The binder covers a largely helical surface of FliS, a flagellar secretion chaperone from Negativicutes, where exposed hydrophobic side chains lie among charged ones. It is a nanobody and reaches this surface with its three binding loops (CDR1, CDR2 and CDR3) and part of its framework. All structures and binding effects are predictions from modelled interfaces, not measurements.

Target sequence: MVNAAAEAYKRQQIMTATPEALTLMLYNGALRFMSEGKEALEKKDYESANNSIIKAEKIITEFRVTLDFNYEISHQLLPLYNYVYDCLVQGNLASDTAKIDEAAGIIRELRDAWAQAMKKARAEKSGESLESAAPPMPEISTTPPPEGA

Starting binder: QVQLQESGGGLVQAGGSLRLSCAASGRTLGIIIMGWFRKAPGKEREFVAAIIRFIDEAYYADSVKGRFAFSRDNAKNTVYLQMNSLKPEDTAVYYCVAVRRSGLGGGHATAERYWGQGTQVTVSS

Numbering is sequential along each chain and follows no antibody scheme. Each candidate is made from and compared with the reference, the best design up to that point, beginning with the starting binder.

## Candidate 1: G106->R

Binder G106, in CDR3, only grazes FliS W114. Against the reference, the G106->R variant is predicted to bind about equally well, and it is not kept. The arginine merely brushes FliS I73, so its length and charge apparently find little use.

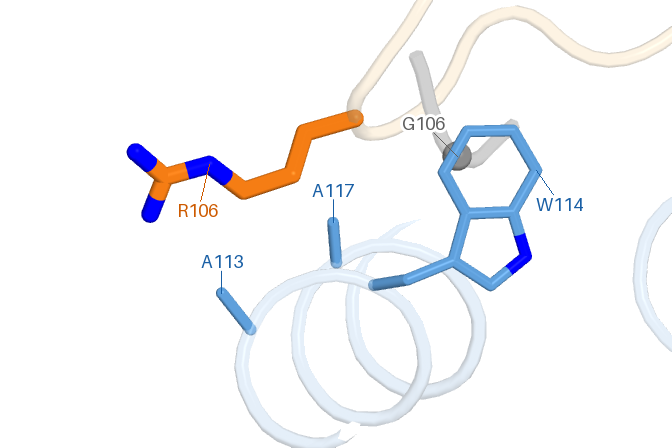
G106->R near FliS A113, W114 and A117, with the old binder overlaid on the new pose, the old side chain gray, the new one orange and target residues blue. Throughout, dashed lines are the polar contacts of just the one model drawn; only those that persist from model to model count as bonds in the text.

## Candidate 2: R113->D

Binder R113, in CDR3, hydrogen bonds to the backbone of FliS I14 and M15 and rests against M15. R113->D produces looser predicted binding and is dropped. The aspartate makes no consistent contact, and the binder moves. A short acidic side chain probably cannot replace arginine's reach or donate hydrogen bonds to backbone carbonyls.

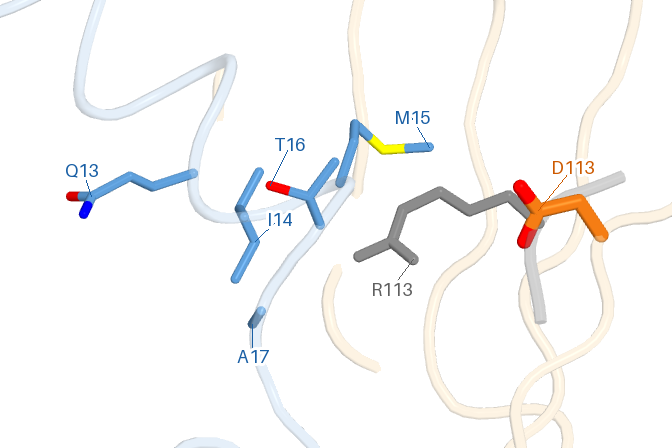
R113->D beside FliS Q13 through A17.

## Candidate 3: G107->D

Binder G107, in CDR3, has no lasting contact with the target. By the model's reckoning, the G107->D variant binds as well as the reference, which stays in place. The aspartate only skims FliS W114, suggesting room for a small side chain but no partner for its charge.

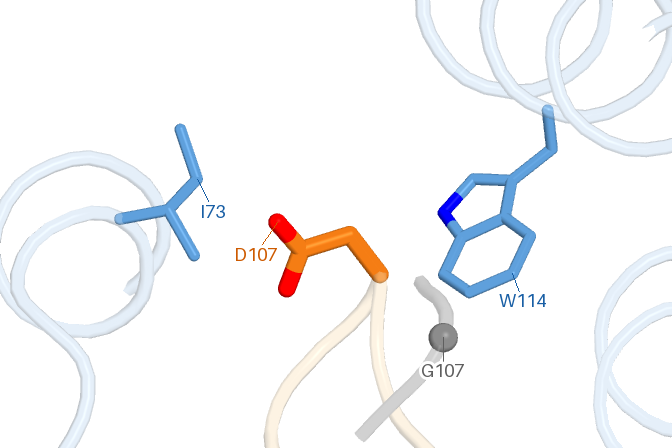
G107->D near FliS I73 and W114, with the old binder overlaid on the new pose.

## Candidate 4: G30->R and G105->H

Binder G30, in CDR1, lightly touches FliS E62, while G105, in CDR3, grazes FliS I73 and W114. After both mutations, the modelled interface is plausibly as stable as before, and neither is retained. The arginine lies against FliS T66 and the histidine against D68 and Y71. Contacts with FliS V65, L26 and G29 are lost elsewhere, so gains and losses may cancel.

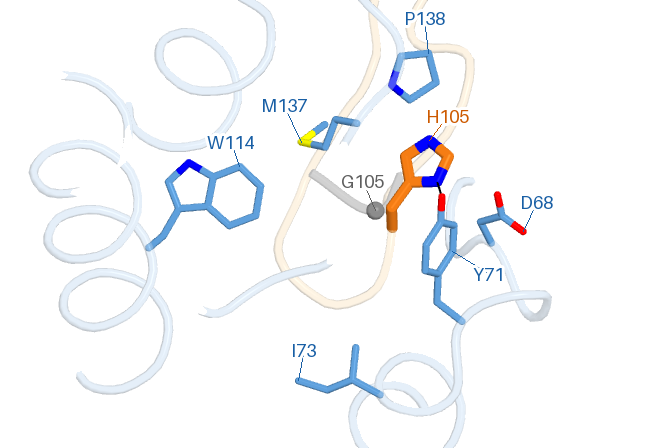
G105->H among FliS D68, Y71, I73 and W114.

## Candidate 5: R101->Y

Binder R101, in CDR3, leans on FliS P19 and L22 and hydrogen bonds to T66. According to the prediction, the R101->Y variant binds better and becomes the reference. The tyrosine keeps both nonpolar contacts and hydrogen bonds to the backbone of FliS A17 instead. The binder resettles, adding contacts with FliS R11, M15 and F33 while giving up others. An aromatic ring likely suits this hydrophobic patch better than a charged group, while its hydroxyl can still make a polar contact.

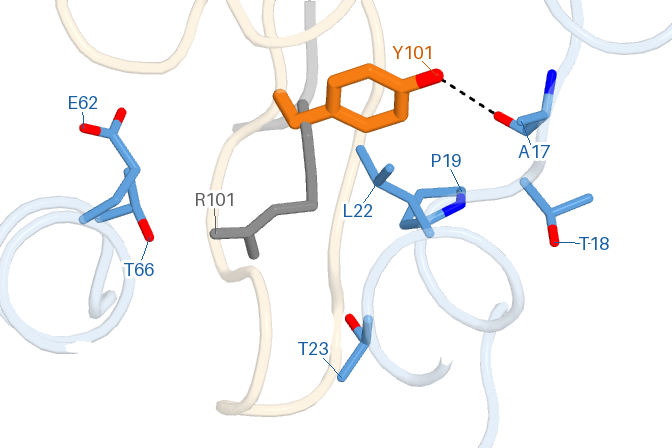
R101->Y with FliS A17, P19, L22 and T66.

## Candidate 6: D56->Y

Binder D56, in CDR2, makes only glancing contact with FliS K55. Computationally, the binder carrying D56->Y performs comparably to the reference, and the aspartate stays. The tyrosine lies against FliS F33 and K55, but binder I55 loses its own contact with F33. The ring may simply trade one contact for another.

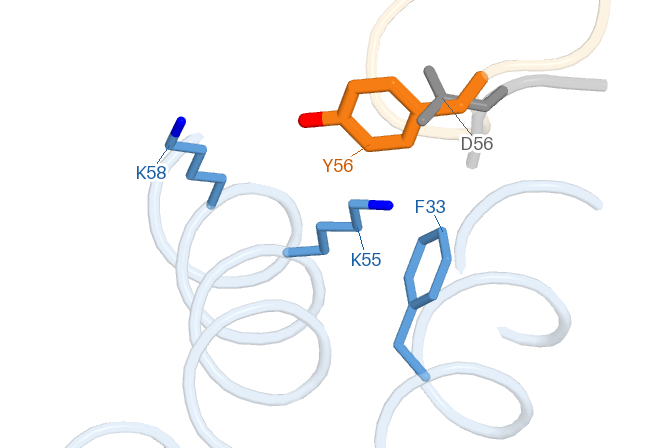
D56->Y beside FliS F33, K55 and K58.

## Candidate 7: Y59->I

Binder Y59, in CDR2, rests on FliS I14. Set against the reference, the Y59->I variant is predicted to bind less well and is discarded. The isoleucine meets FliS R11 instead, and binder L104 loses FliS P19. A smaller, branched side chain probably cannot cover the hydrophobic I14 as the ring does.

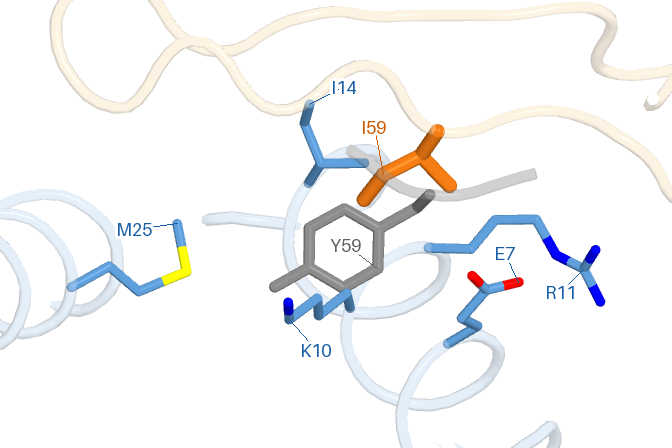
Y59->I near FliS K10, R11 and I14.

## Candidate 8: G106->R and G107->L

In the current reference, binder G106 skims FliS L67, I73, S74, L77 and W114, and G107 skims FliS W114 and M137. Together, G106->R and G107->L give looser computed binding and are set aside. The arginine meets FliS I73, and the leucine meets A117 and M118. However, the binder shifts, losing hydrogen bonds to FliS E62 and T66 and a contact with L22. The added bulk may displace CDR3, though neither mutation is isolated on this reference.

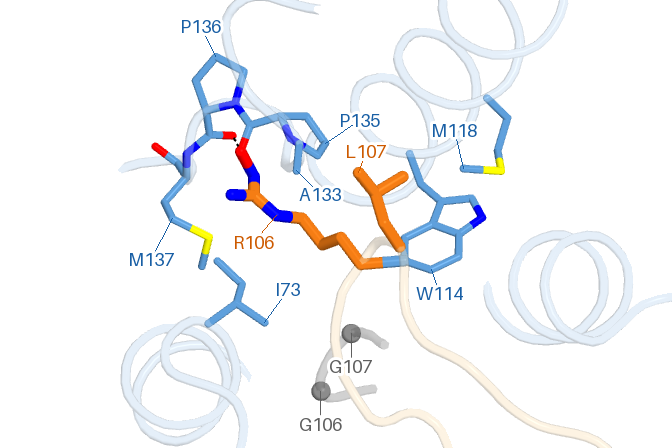
G106->R and G107->L near FliS I73, W114 and M118, with the old binder overlaid on the new pose.

## Candidate 9: I52->F and F54->L

In CDR2, binder I52 contacts FliS I14 and M25, and F54 contacts FliS K58, I59 and E62. The model rates the double variant a stronger binder, making it the new reference. Both new side chains reach FliS L26, with F52 retaining I14 and M25, and L54 retaining K58 and E62. As the binder repositions, its I55 also reaches L26, its D56 meets FliS F33, and its Y101 switches its hydrogen bond from FliS A17 to T23. Better coverage of the hydrophobic L26 is a likely reason, but the credit belongs to the pair.

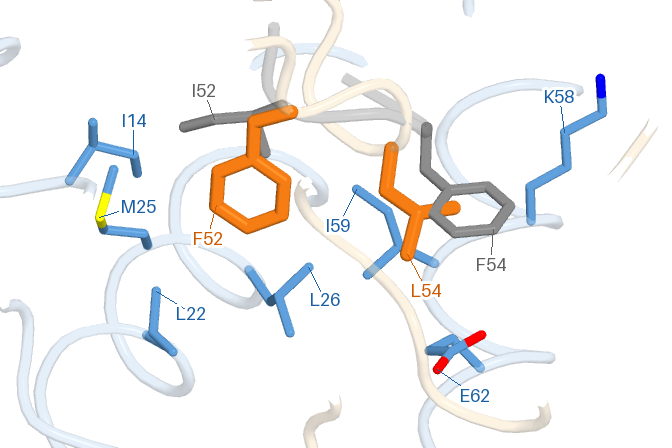
I52->F and F54->L with FliS I14, M25, L26, K58 and E62.

## Candidate 10: Y101->H and S102->T

Binder Y101 lies across FliS L22, T23 and L26 and hydrogen bonds to T23, while S102 hydrogen bonds to the backbone of FliS T66. With both mutations, the modelled interface is plausibly less stable, and the reference stands. The binder moves, the histidine keeps only L22, and the threonine just grazes T66. Losing both hydrogen bonds and some nonpolar coverage could explain the decline, but each mutation's share is unknown.

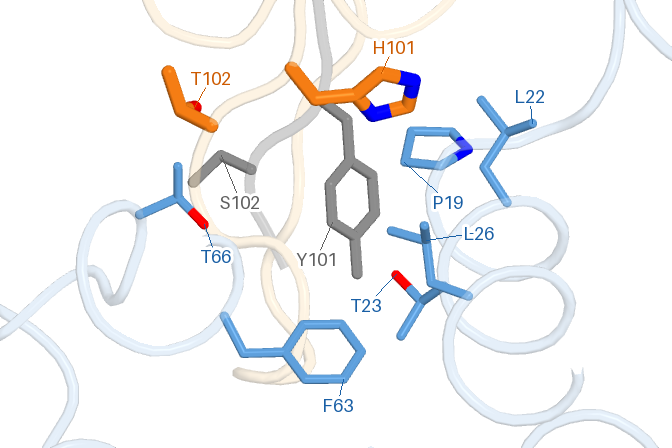
Y101->H and S102->T with FliS L22, T23, L26 and T66.

## Candidate 11: G107->F

Binder G107 now lightly touches FliS E20 and W114. The prediction has the G107->F variant binding far worse than the reference, so it is rejected. The ring nestles against FliS Y27, A113 and W114, but the binder shifts and CDR2 loses contacts, including the backbone hydrogen bond from binder I55 to FliS R32. Accommodating a large ring here seems to cost more elsewhere than it gains locally.

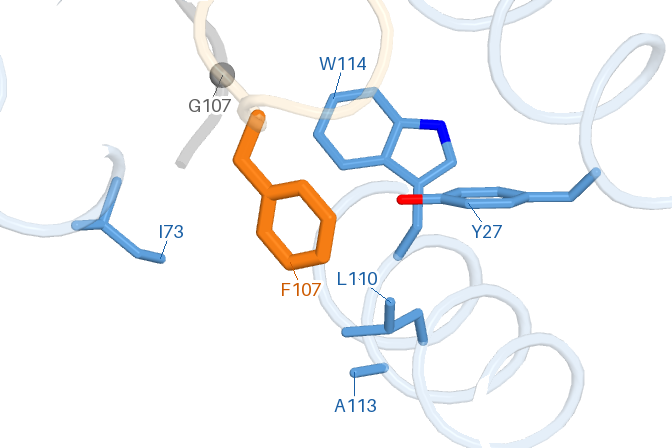
G107->F near FliS Y27, A113 and W114, with the old binder overlaid on the new pose.

## Candidate 12: I55->L and T110->S

Binder I55, in CDR2, sits against FliS M25 and L26, and its backbone hydrogen bonds to FliS R32. Binder T110, in CDR3, brushes FliS P19. Computationally, the double variant is on a par with the reference and is not adopted. Both replacements reproduce the old contacts, consistent with their conservative chemistry.

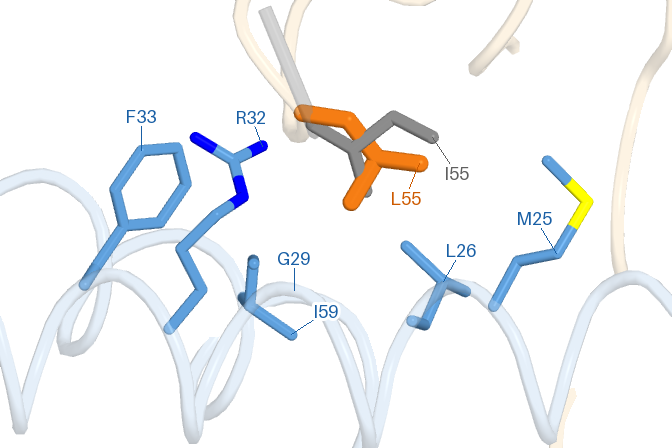
I55->L beside FliS M25, L26 and R32.

## Candidate 13: A111->L

Binder A111, in CDR3, sits against FliS P19. Compared with the reference, the A111->L variant is predicted to bind much more weakly and is dropped. The leucine touches FliS T18 as well as P19, but binder Y101 loses its hydrogen bond to FliS T23, and contacts with FliS M15 and F33 disappear. The space probably fits a methyl group, with leucine disturbing the surrounding interface.

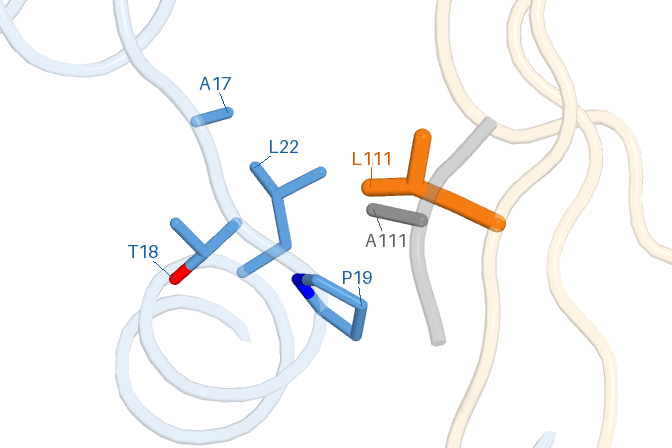
A111->L against FliS T18 and P19.

## Candidate 14: G30->S

Binder G30 makes slight contact with FliS E62 and T66. G30->S produces far looser predicted binding and is not kept. The serine hydrogen bonds to E62, yet the binder moves, and its L29, L54 and D56 lose FliS V65, K58 and F33, respectively. The contacts do not explain why so small a change has this effect, especially as arginine was tolerated here alongside G105->H on the starting design.

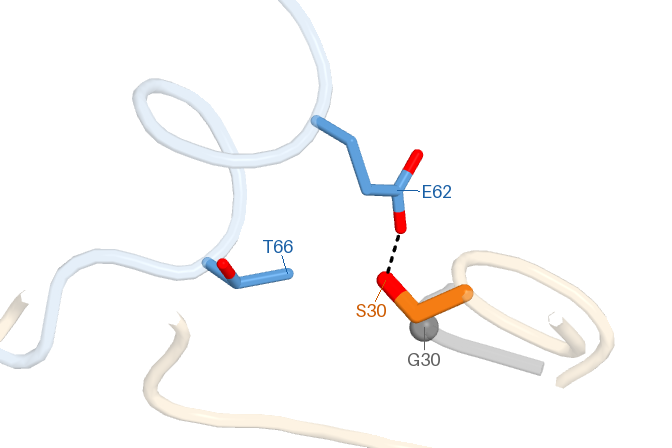
G30->S beside FliS E62 and T66.

## Candidate 15: G107->V

Binder G107 remains at the fringe of FliS E20 and W114. By the model's estimate, the G107->V variant is as good a binder as the reference, which is retained. The valine settles against W114 and leaves the other contacts intact. Like aspartate, and unlike phenylalanine, it appears small enough to fit.

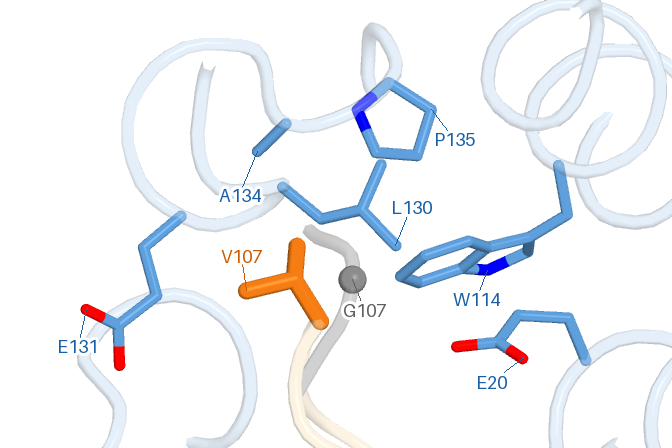
G107->V near FliS E20 and W114.

## Candidate 16: I55->L and A111->L

Binder I55 contacts FliS M25, L26 and R32, and A111 contacts FliS P19. With leucine at both positions, the modelled interface is plausibly far less stable, and the pair is discarded. Binder L55 touches FliS L26 and G29 but loses M25 and the hydrogen bond to R32, while L111 again meets FliS T18 and P19. A111->L is the likelier cause, since it causes a similarly large predicted loss alone, whereas I55->L is tolerated with T110->S.

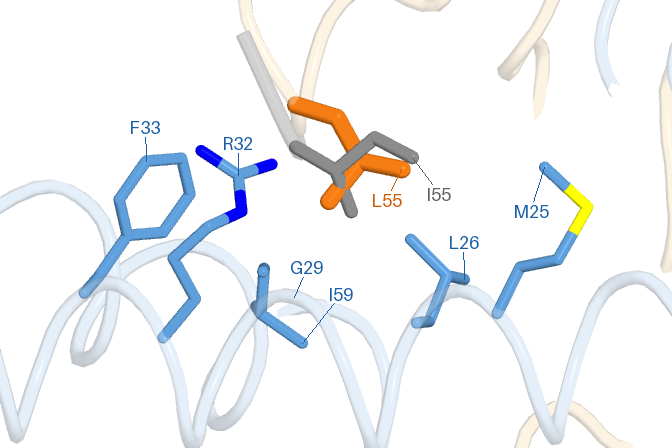
I55->L among FliS M25, L26, G29 and R32.

## Candidate 17: I55->E

Binder I55 covers FliS M25 and L26 next to its backbone bond with FliS R32. According to the prediction, the I55->E variant binds far worse, leaving the reference unchanged. The glutamate only grazes R32, the binder shifts, and the salt bridge from binder E57 to R32 breaks. Despite the nearby positive charge, this position appears to need a nonpolar side chain against M25 and L26.

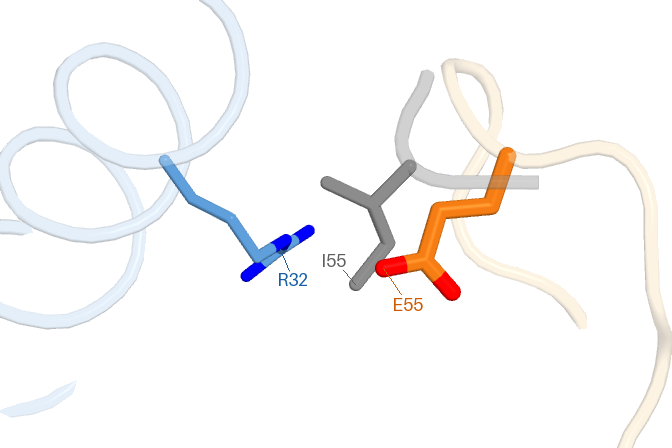
I55->E near FliS R32, with the old binder overlaid on the new pose.

## The final design

The best design overall is candidate 9, which carries R101->Y, I52->F and F54->L. It is predicted to bind far better than the starting binder, and its interface is modelled with confidence.

Final binder: QVQLQESGGGLVQAGGSLRLSCAASGRTLGIIIMGWFRKAPGKEREFVAAIFRLIDEAYYADSVKGRFAFSRDNAKNTVYLQMNSLKPEDTAVYYCVAVRYSGLGGGHATAERYWGQGTQVTVSS

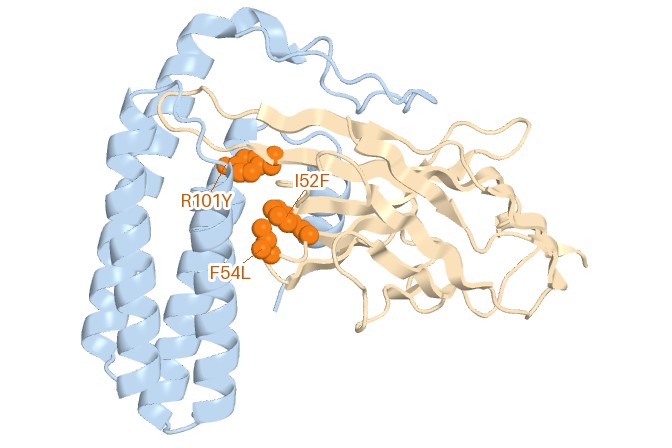
The final complex, with FliS pale blue, the binder pale orange and the side chains that differ from the start as orange spheres.

## What the predictions favor on FliS

The predictions favor nonpolar coverage of FliS I14, M15, P19, L22, M25 and L26. In the binder, that means F52 paired with L54, isoleucine or leucine at 55, and tyrosines at 59 and 101, the latter also hydrogen bonding to FliS T23. Binder I33, F37, F47, A50 and V97 enclose FliS M15, although none of them was varied.

Polar contacts border this core. Binder R113 offers a long hydrogen bond donor to the backbone at FliS M15 and A17, and binder S102 bonds to the backbone of FliS T66. The acidic binder residues D56, E57 and D62 pair with FliS K55, K10 and R32, and R11, respectively, although tyrosine is tolerated at 56 on an earlier reference.

The predictions favor keeping alanine at binder position 111 and glycine or another small residue at 107. They disfavor leucine at 111, phenylalanine at 107, acidic residues at 55 or 113, isoleucine at 59 and serine at 30. Added contacts from binder positions 105 to 107 bring no predicted gain in these candidates, and a new contact appears useful only when the rest of the interface stays well seated.